User: The target is a bacterial thiamine-binding protein domain-containing protein, and the binder is a nanobody.

Target sequence: MLVLFSTFPVDKGESLSSEVARVIQLIDDSGLNYQTTAMGTLIEGEWDQVMALVKQCHMALRQSSRRVYTRLTIDDREGAKDQLTGKVASIETRLGKGIRK

Starting design: QVQLQESGGGLVQPGGSLRLSCIASGRDLDNYIVGWFRQVPGKERTFVSGIQMLLGLEYYVNSVKGRFTISRDRAKNTVYLQMNSLKPEDTAVYYCAAYRRSTKELYWGQGTQVTVSS

How does this design sit on the target?

Advisor: Its CDR loops meet a helical patch around target Gln25 to Ser30, with CDR1 and CDR2 reaching toward target Gln49 and Gln56. Framework residues Phe37, Phe47 and Trp108 cover a second patch, around target Leu95 and Ile99. Numbering runs sequentially along each chain, without an antibody scheme. All structures and binding changes here are computed predictions, not measurements. Each round mutates the baseline, the best design so far.

User: Is p.Tyr99Glu predicted to hurt binding?

Advisor: Yes, severely. Binder Tyr99, in CDR3, rests against target Leu95, whereas the glutamate variant has no reliable pose. Placing a charge against that hydrophobic side chain is probably costly.

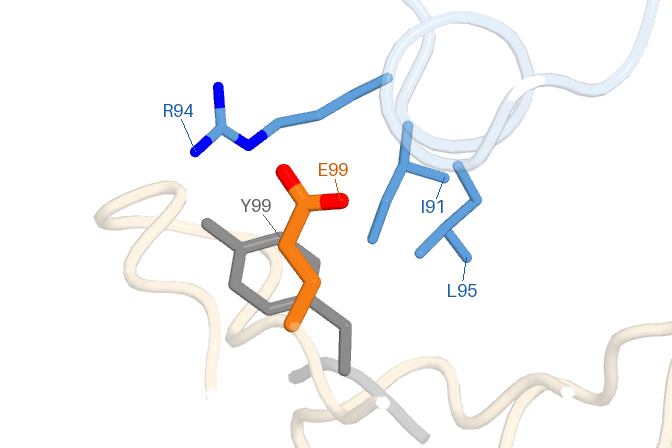
The p.Tyr99Glu site near target Ile91, Arg94 and Leu95, with the old side chain gray, the new one orange and target residues blue. In every panel, a dashed line is a polar contact in that particular model; the discussion ignores those that don't recur across predictions.

User: Does predicted binding rise after p.Asn31Arg with p.Leu57Tyr?

Advisor: No, it falls. In CDR1, Asn31 touches target Asp29 and hydrogen-bonds to target Gln56; in CDR2, Leu57 lies against target Gly31, Leu32 and Gln49. Both replacements are bulkier and may fit poorly, but the variant's placement is uncertain and neither can be singled out.

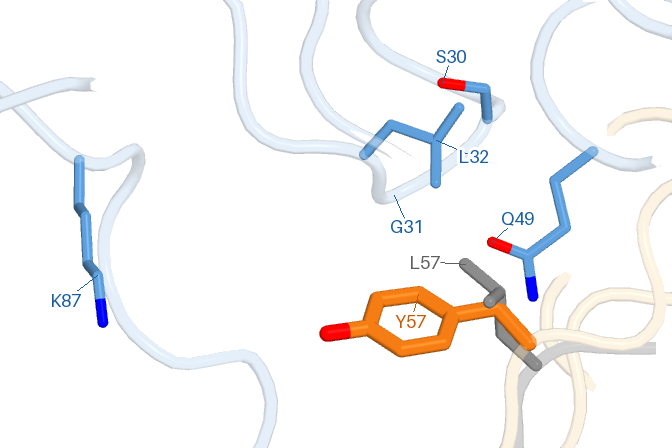
The p.Leu57Tyr site with target Gly31, Leu32 and Gln49.

User: How would p.Gln52Ser with p.Leu106Phe change the modelled interaction?

Advisor: They would weaken it, leaving no dependable pose. CDR2's Gln52 hydrogen-bonds to the backbone of target Asp29 and touches target Ser30, while CDR3's Leu106 meets target Ile99. Serine may be too short for that bond, or phenylalanine too large for its place.

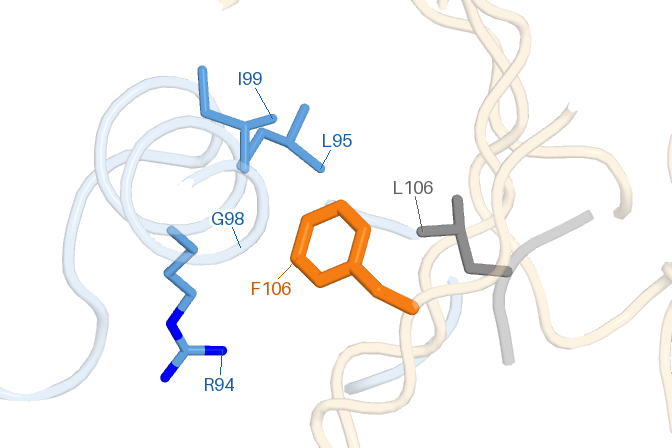
The p.Leu106Phe site with target Leu95 and Ile99.

User: Would the p.Arg100Asn variant be expected to bind less well than the baseline?

Advisor: Yes, far less well. Binder Arg100, in CDR3, forms a salt bridge with target Asp29. Asparagine is shorter and neutral, and losing that charge pairing plausibly explains why the complex no longer settles into a clear arrangement.

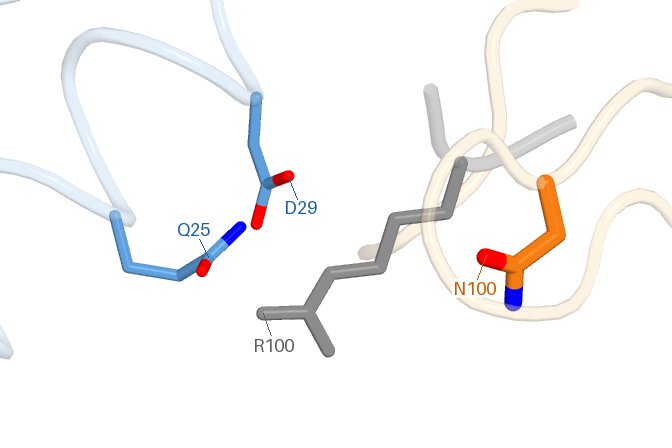
The p.Arg100Asn site with target Gln25 and Asp29.

User: Tell me whether p.Leu55Tyr improves predicted affinity.

Advisor: No, it drops sharply. Leu55 in CDR2 nestles among target Ser30, Leu32 and Gln49. The tyrosine variant cannot be placed with confidence, which suggests too little room for an aromatic ring.

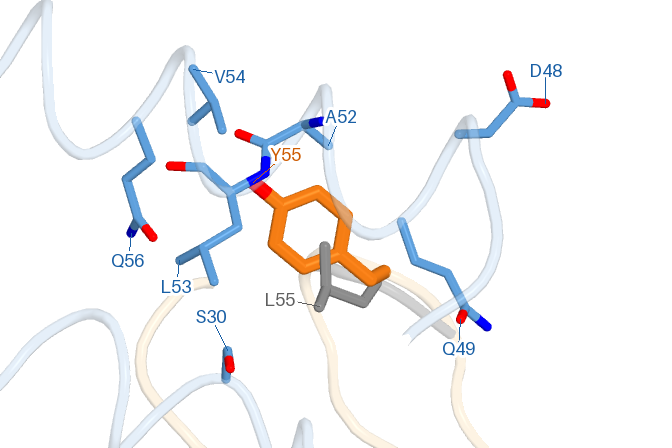
The p.Leu55Tyr variant laid onto the baseline pose, near target Ser30, Gln49 and Leu53.

User: What is the expected effect of p.Asn31Gln with p.Tyr59His?

Advisor: They are expected to diminish binding. Lengthening binder Asn31 could misalign its hydrogen bond to target Gln56, and histidine could alter the contact CDR2's Tyr59 makes with target Ile91. Without a trustworthy pose, either remains possible.

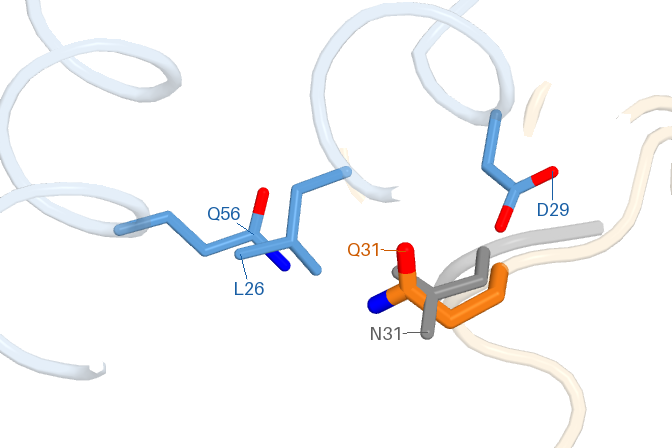
The p.Asn31Gln site with target Leu26, Asp29 and Gln56.

User: Does p.Arg100Tyr hurt modelled binding?

Advisor: Yes, badly, and the pose becomes uncertain. Tyrosine is large and can donate a hydrogen bond, but it cannot replace the salt bridge to target Asp29. Together with the asparagine result, this points to a need for positive charge.

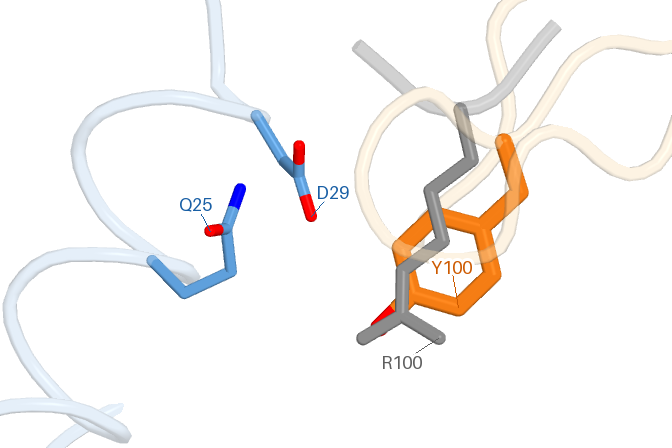
The p.Arg100Tyr site with target Gln25 and Asp29.

User: Determine whether predicted binding rises after p.Ser102Val.

Advisor: No, it falls steeply. Ser102 in CDR3 sits against target Gln25 and Asp28, hydrogen-bonds to Gln25 and Asp29, and also binds Asp29 through a backbone hydrogen bond. The valine variant finds no convincing pose, probably because a branched, nonpolar group replaces the hydroxyl in a tight polar site.

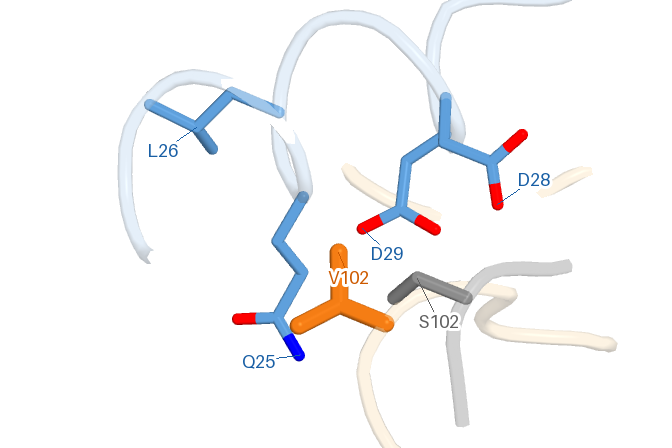
The p.Ser102Val variant laid onto the baseline pose, near target Gln25, Asp28 and Asp29.

User: How would p.Arg100Tyr with p.Arg101Leu change the predicted interaction?

Advisor: They would weaken it greatly, with no reliable pose. Binder Arg101 makes a salt bridge to target Asp28 and hydrogen-bonds to its backbone, so neither target aspartate keeps its charged partner. Since p.Arg100Tyr is already very damaging alone, the leucine's own effect is unknown.

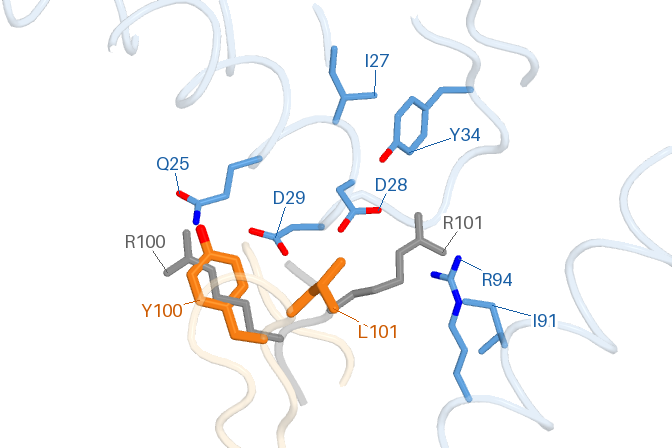
The p.Arg100Tyr and p.Arg101Leu variant laid onto the baseline pose, near target Asp28, Asp29 and Arg94.

User: Would p.Tyr59Glu be predicted to bind less well than the baseline?

Advisor: No, it would bind better, and it becomes the baseline. Binder Tyr59 simply leans on target Ile91. Glutamate keeps that contact, reaches target Ser90 and hydrogen-bonds to the backbone of Ile91 and Glu92. Exposed backbone NH groups near the start of a helix suit a carboxylate, which may outweigh repulsion from target Glu92.

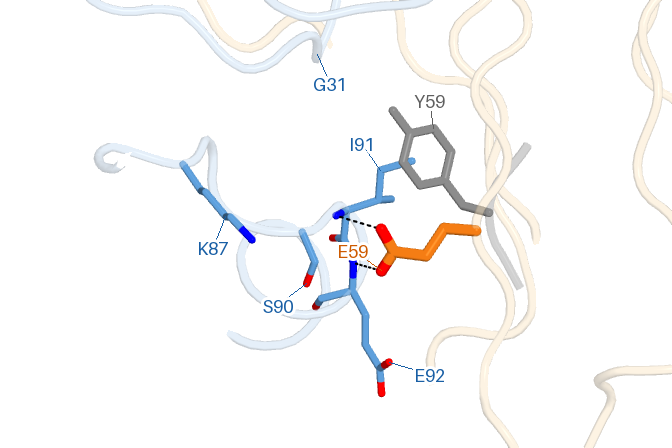
The p.Tyr59Glu site with target Ser90, Ile91 and Glu92.

User: Does p.Leu55Val improve predicted affinity?

Advisor: Yes, it improves, and the mutation is carried forward. Valine keeps leucine's contacts with target Ser30, Leu32 and Gln49, while neighbouring binder Leu54 gains contact with target Ala52 and Leu53. A smaller side chain seems to let CDR2 settle closer, consistent with tyrosine's poor showing here.

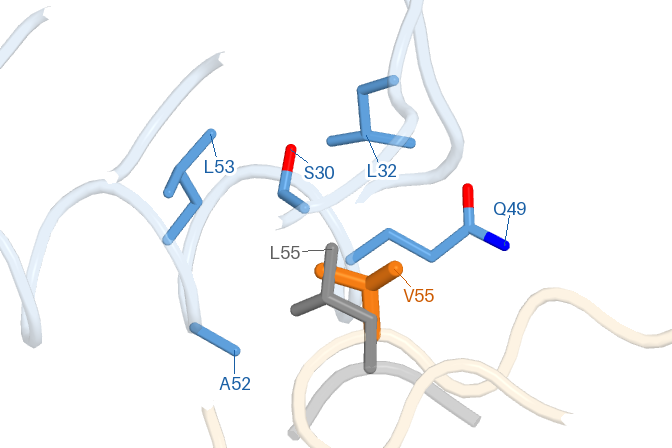
The p.Leu55Val site with target Ser30, Leu32, Gln49, Ala52 and Leu53.

User: In short, what should p.Gln52Asn with p.Leu57Tyr do to binding?

Advisor: They are expected to diminish it greatly. Binder Asn52 loses glutamine's hydrogen bond to the target Asp29 backbone and only grazes the surface. Binder Tyr57 still meets target Leu32 but trades Gly31 for Gln49. Lost reach at position 52 would fit the earlier serine result, although both mutations could contribute.

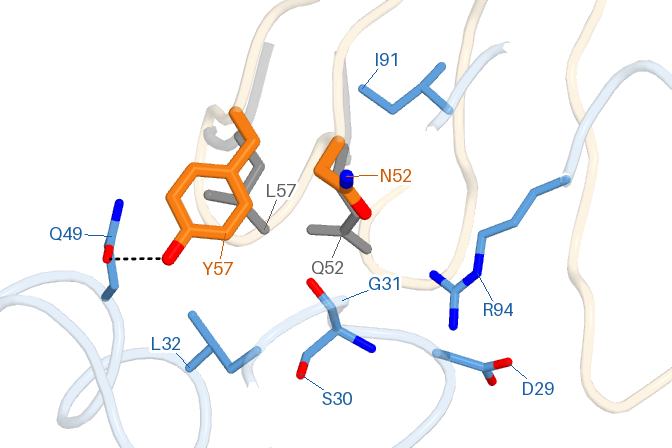
The p.Gln52Asn and p.Leu57Tyr sites with target Asp29, Ser30, Leu32 and Gln49.

User: Do p.Ile33Ser and p.Tyr99Ala together hurt predicted binding?

Advisor: No, they help, and both join the baseline. Beforehand, CDR1's Ile33 and CDR3's Tyr99 each touch target Arg94 and Leu95, with Tyr99 also reaching Gly98. Their smaller replacements keep only Leu95, and binder Phe37 shifts from target Ile99 to Lys97 and Gly98. Removing bulk may let this helix seat better, though neither mutation can take sole credit. The earlier glutamate's problem thus looks more like charge than a missing ring.

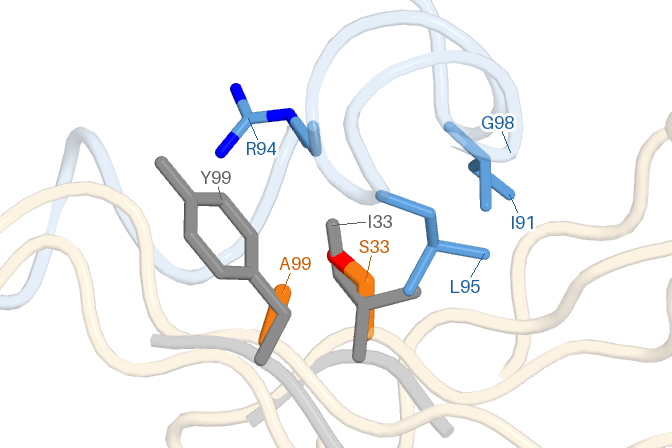
The p.Ile33Ser and p.Tyr99Ala sites with target Arg94, Leu95 and Gly98.

User: Does modelled binding rise after p.Asp28Ser?

Advisor: No, it stays about level, so the baseline stands. This is the binder's Asp28, in CDR1, and neither it nor serine makes lasting contact with the target.

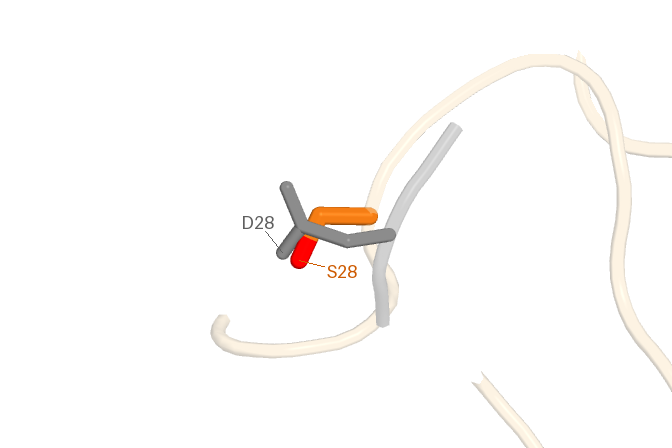
The p.Asp28Ser site, with no target residue close enough to be drawn.

User: How would p.Ile51Val change the computed interaction?

Advisor: It likely wouldn't change it, and it is not kept. This CDR2 position only brushes target Ile91 with either side chain, so one methyl group appears to matter little.

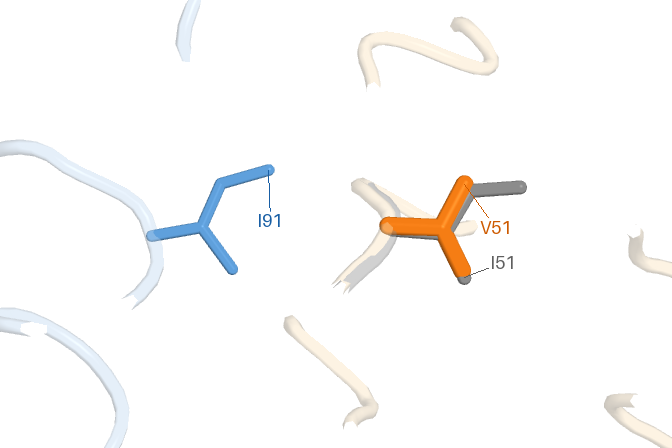
The p.Ile51Val site with target Ile91.

User: Would p.Leu106Ile be expected to bind less well than the baseline?

Advisor: No, about as well, and leucine stays. Binder Leu106 now only skims target Leu95 and Ile99. Isoleucine does likewise and brushes target Lys101, a similar hydrophobe in a marginal position.

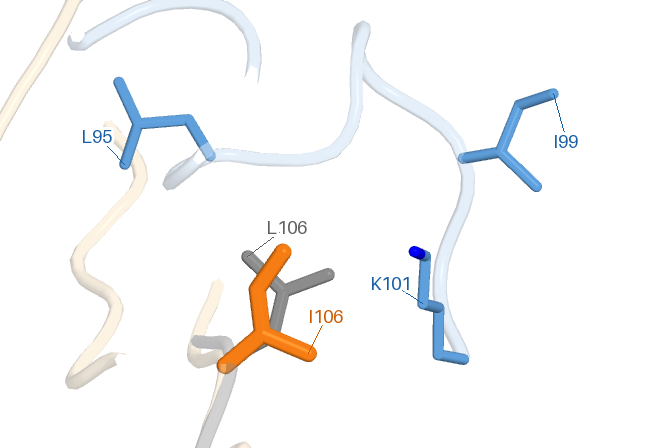
The p.Leu106Ile site with target Leu95, Ile99 and Lys101.

User: Tell me whether p.Ile51Val with p.Glu58Ile improves predicted affinity.

Advisor: No, it holds steady, and neither is adopted. Both CDR2 positions have only faint contact with target Ile91 before and after, which may be why even exchanging a charge for a hydrophobe makes little difference.

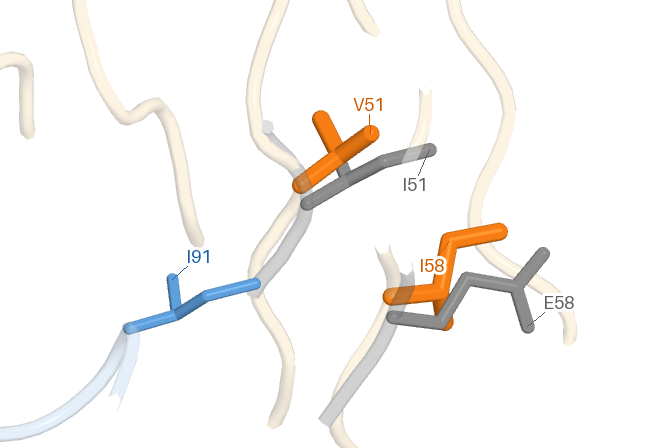
The p.Ile51Val and p.Glu58Ile sites with target Ile91.

User: What is the expected effect of p.Val55Thr with p.Glu59Tyr?

Advisor: They are expected to diminish binding, so the baseline remains. Binder Thr55 keeps valine's contacts and adds a hydrogen bond to the target Ser30 backbone. Binder Tyr59 touches target Ile91 but lacks glutamate's backbone hydrogen bonds. The pose shifts, and binder Phe37 leaves target Lys97 and Gly98. Undoing the helpful p.Tyr59Glu is a likely cause, but threonine's part is unresolved.

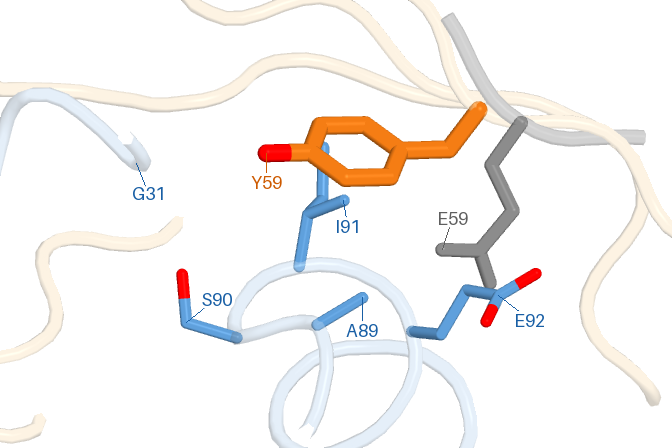
The p.Glu59Tyr site with target Ser90, Ile91 and Glu92.

User: Is p.Glu59Asp predicted to hurt binding?

Advisor: No, binding is essentially unchanged, and glutamate stays. Binder Asp59 touches target Ile91 without the backbone hydrogen bonds, but also avoids the close approach to target Glu92's negative charge. These effects may cancel; either way, those bonds do not appear essential.

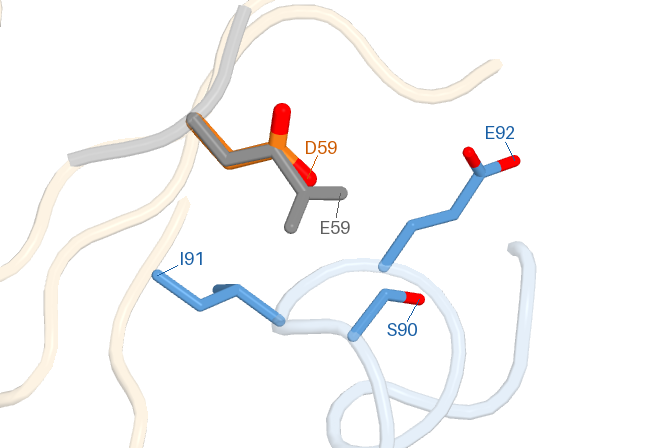
The p.Glu59Asp site with target Ser90, Ile91 and Glu92.

User: Which design is best overall?

Advisor: The one carrying p.Ile33Ser, p.Leu55Val, p.Tyr59Glu and p.Tyr99Ala. It is predicted to bind far better than the start, with a confidently modelled interface.

Final design: QVQLQESGGGLVQPGGSLRLSCIASGRDLDNYSVGWFRQVPGKERTFVSGIQMLVGLEEYVNSVKGRFTISRDRAKNTVYLQMNSLKPEDTAVYYCAAARRSTKELYWGQGTQVTVSS

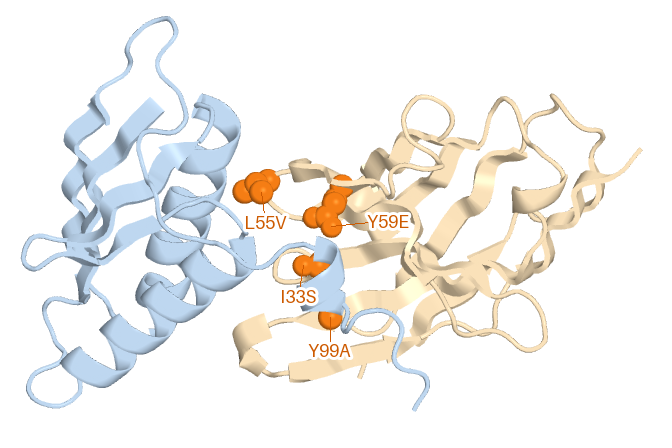
The whole final complex, with the target pale blue, the binder pale orange and side chains that differ from the start as orange spheres.

User: What does this target want from a binder?

Advisor: The predictions favor positive and polar partners for its acidic patch. Binder Arg100 pairs with target Asp29, and Ser102 supplies a small hydrogen-bonding side chain beside it; every replacement tried at either costs heavily. Binder Arg101 bridges to target Asp28, Asn31 bonds to target Gln56, and Gln52 now reaches the target Ser30 backbone, though none of these is tested alone.

Elsewhere they favor a compact fit: valine at binder position 55 against target Ser30, Leu32 and Gln49, and small, uncharged residues at binder positions 33 and 99 together, beside target Leu95, which framework Phe37 also covers. At binder position 59, near target Ile91, they favor an acidic side chain, with glutamate and aspartate about equal. Binder positions 28, 51, 58 and 106 tolerate the mutations tried on the improved design, without gain.

They disfavor an aromatic ring at binder position 55, negative charge at 99, loss of the positive charge at 100 and a hydrophobe at 102. Shortening Gln52 or enlarging Leu57 also looks risky, on evidence from paired mutations only.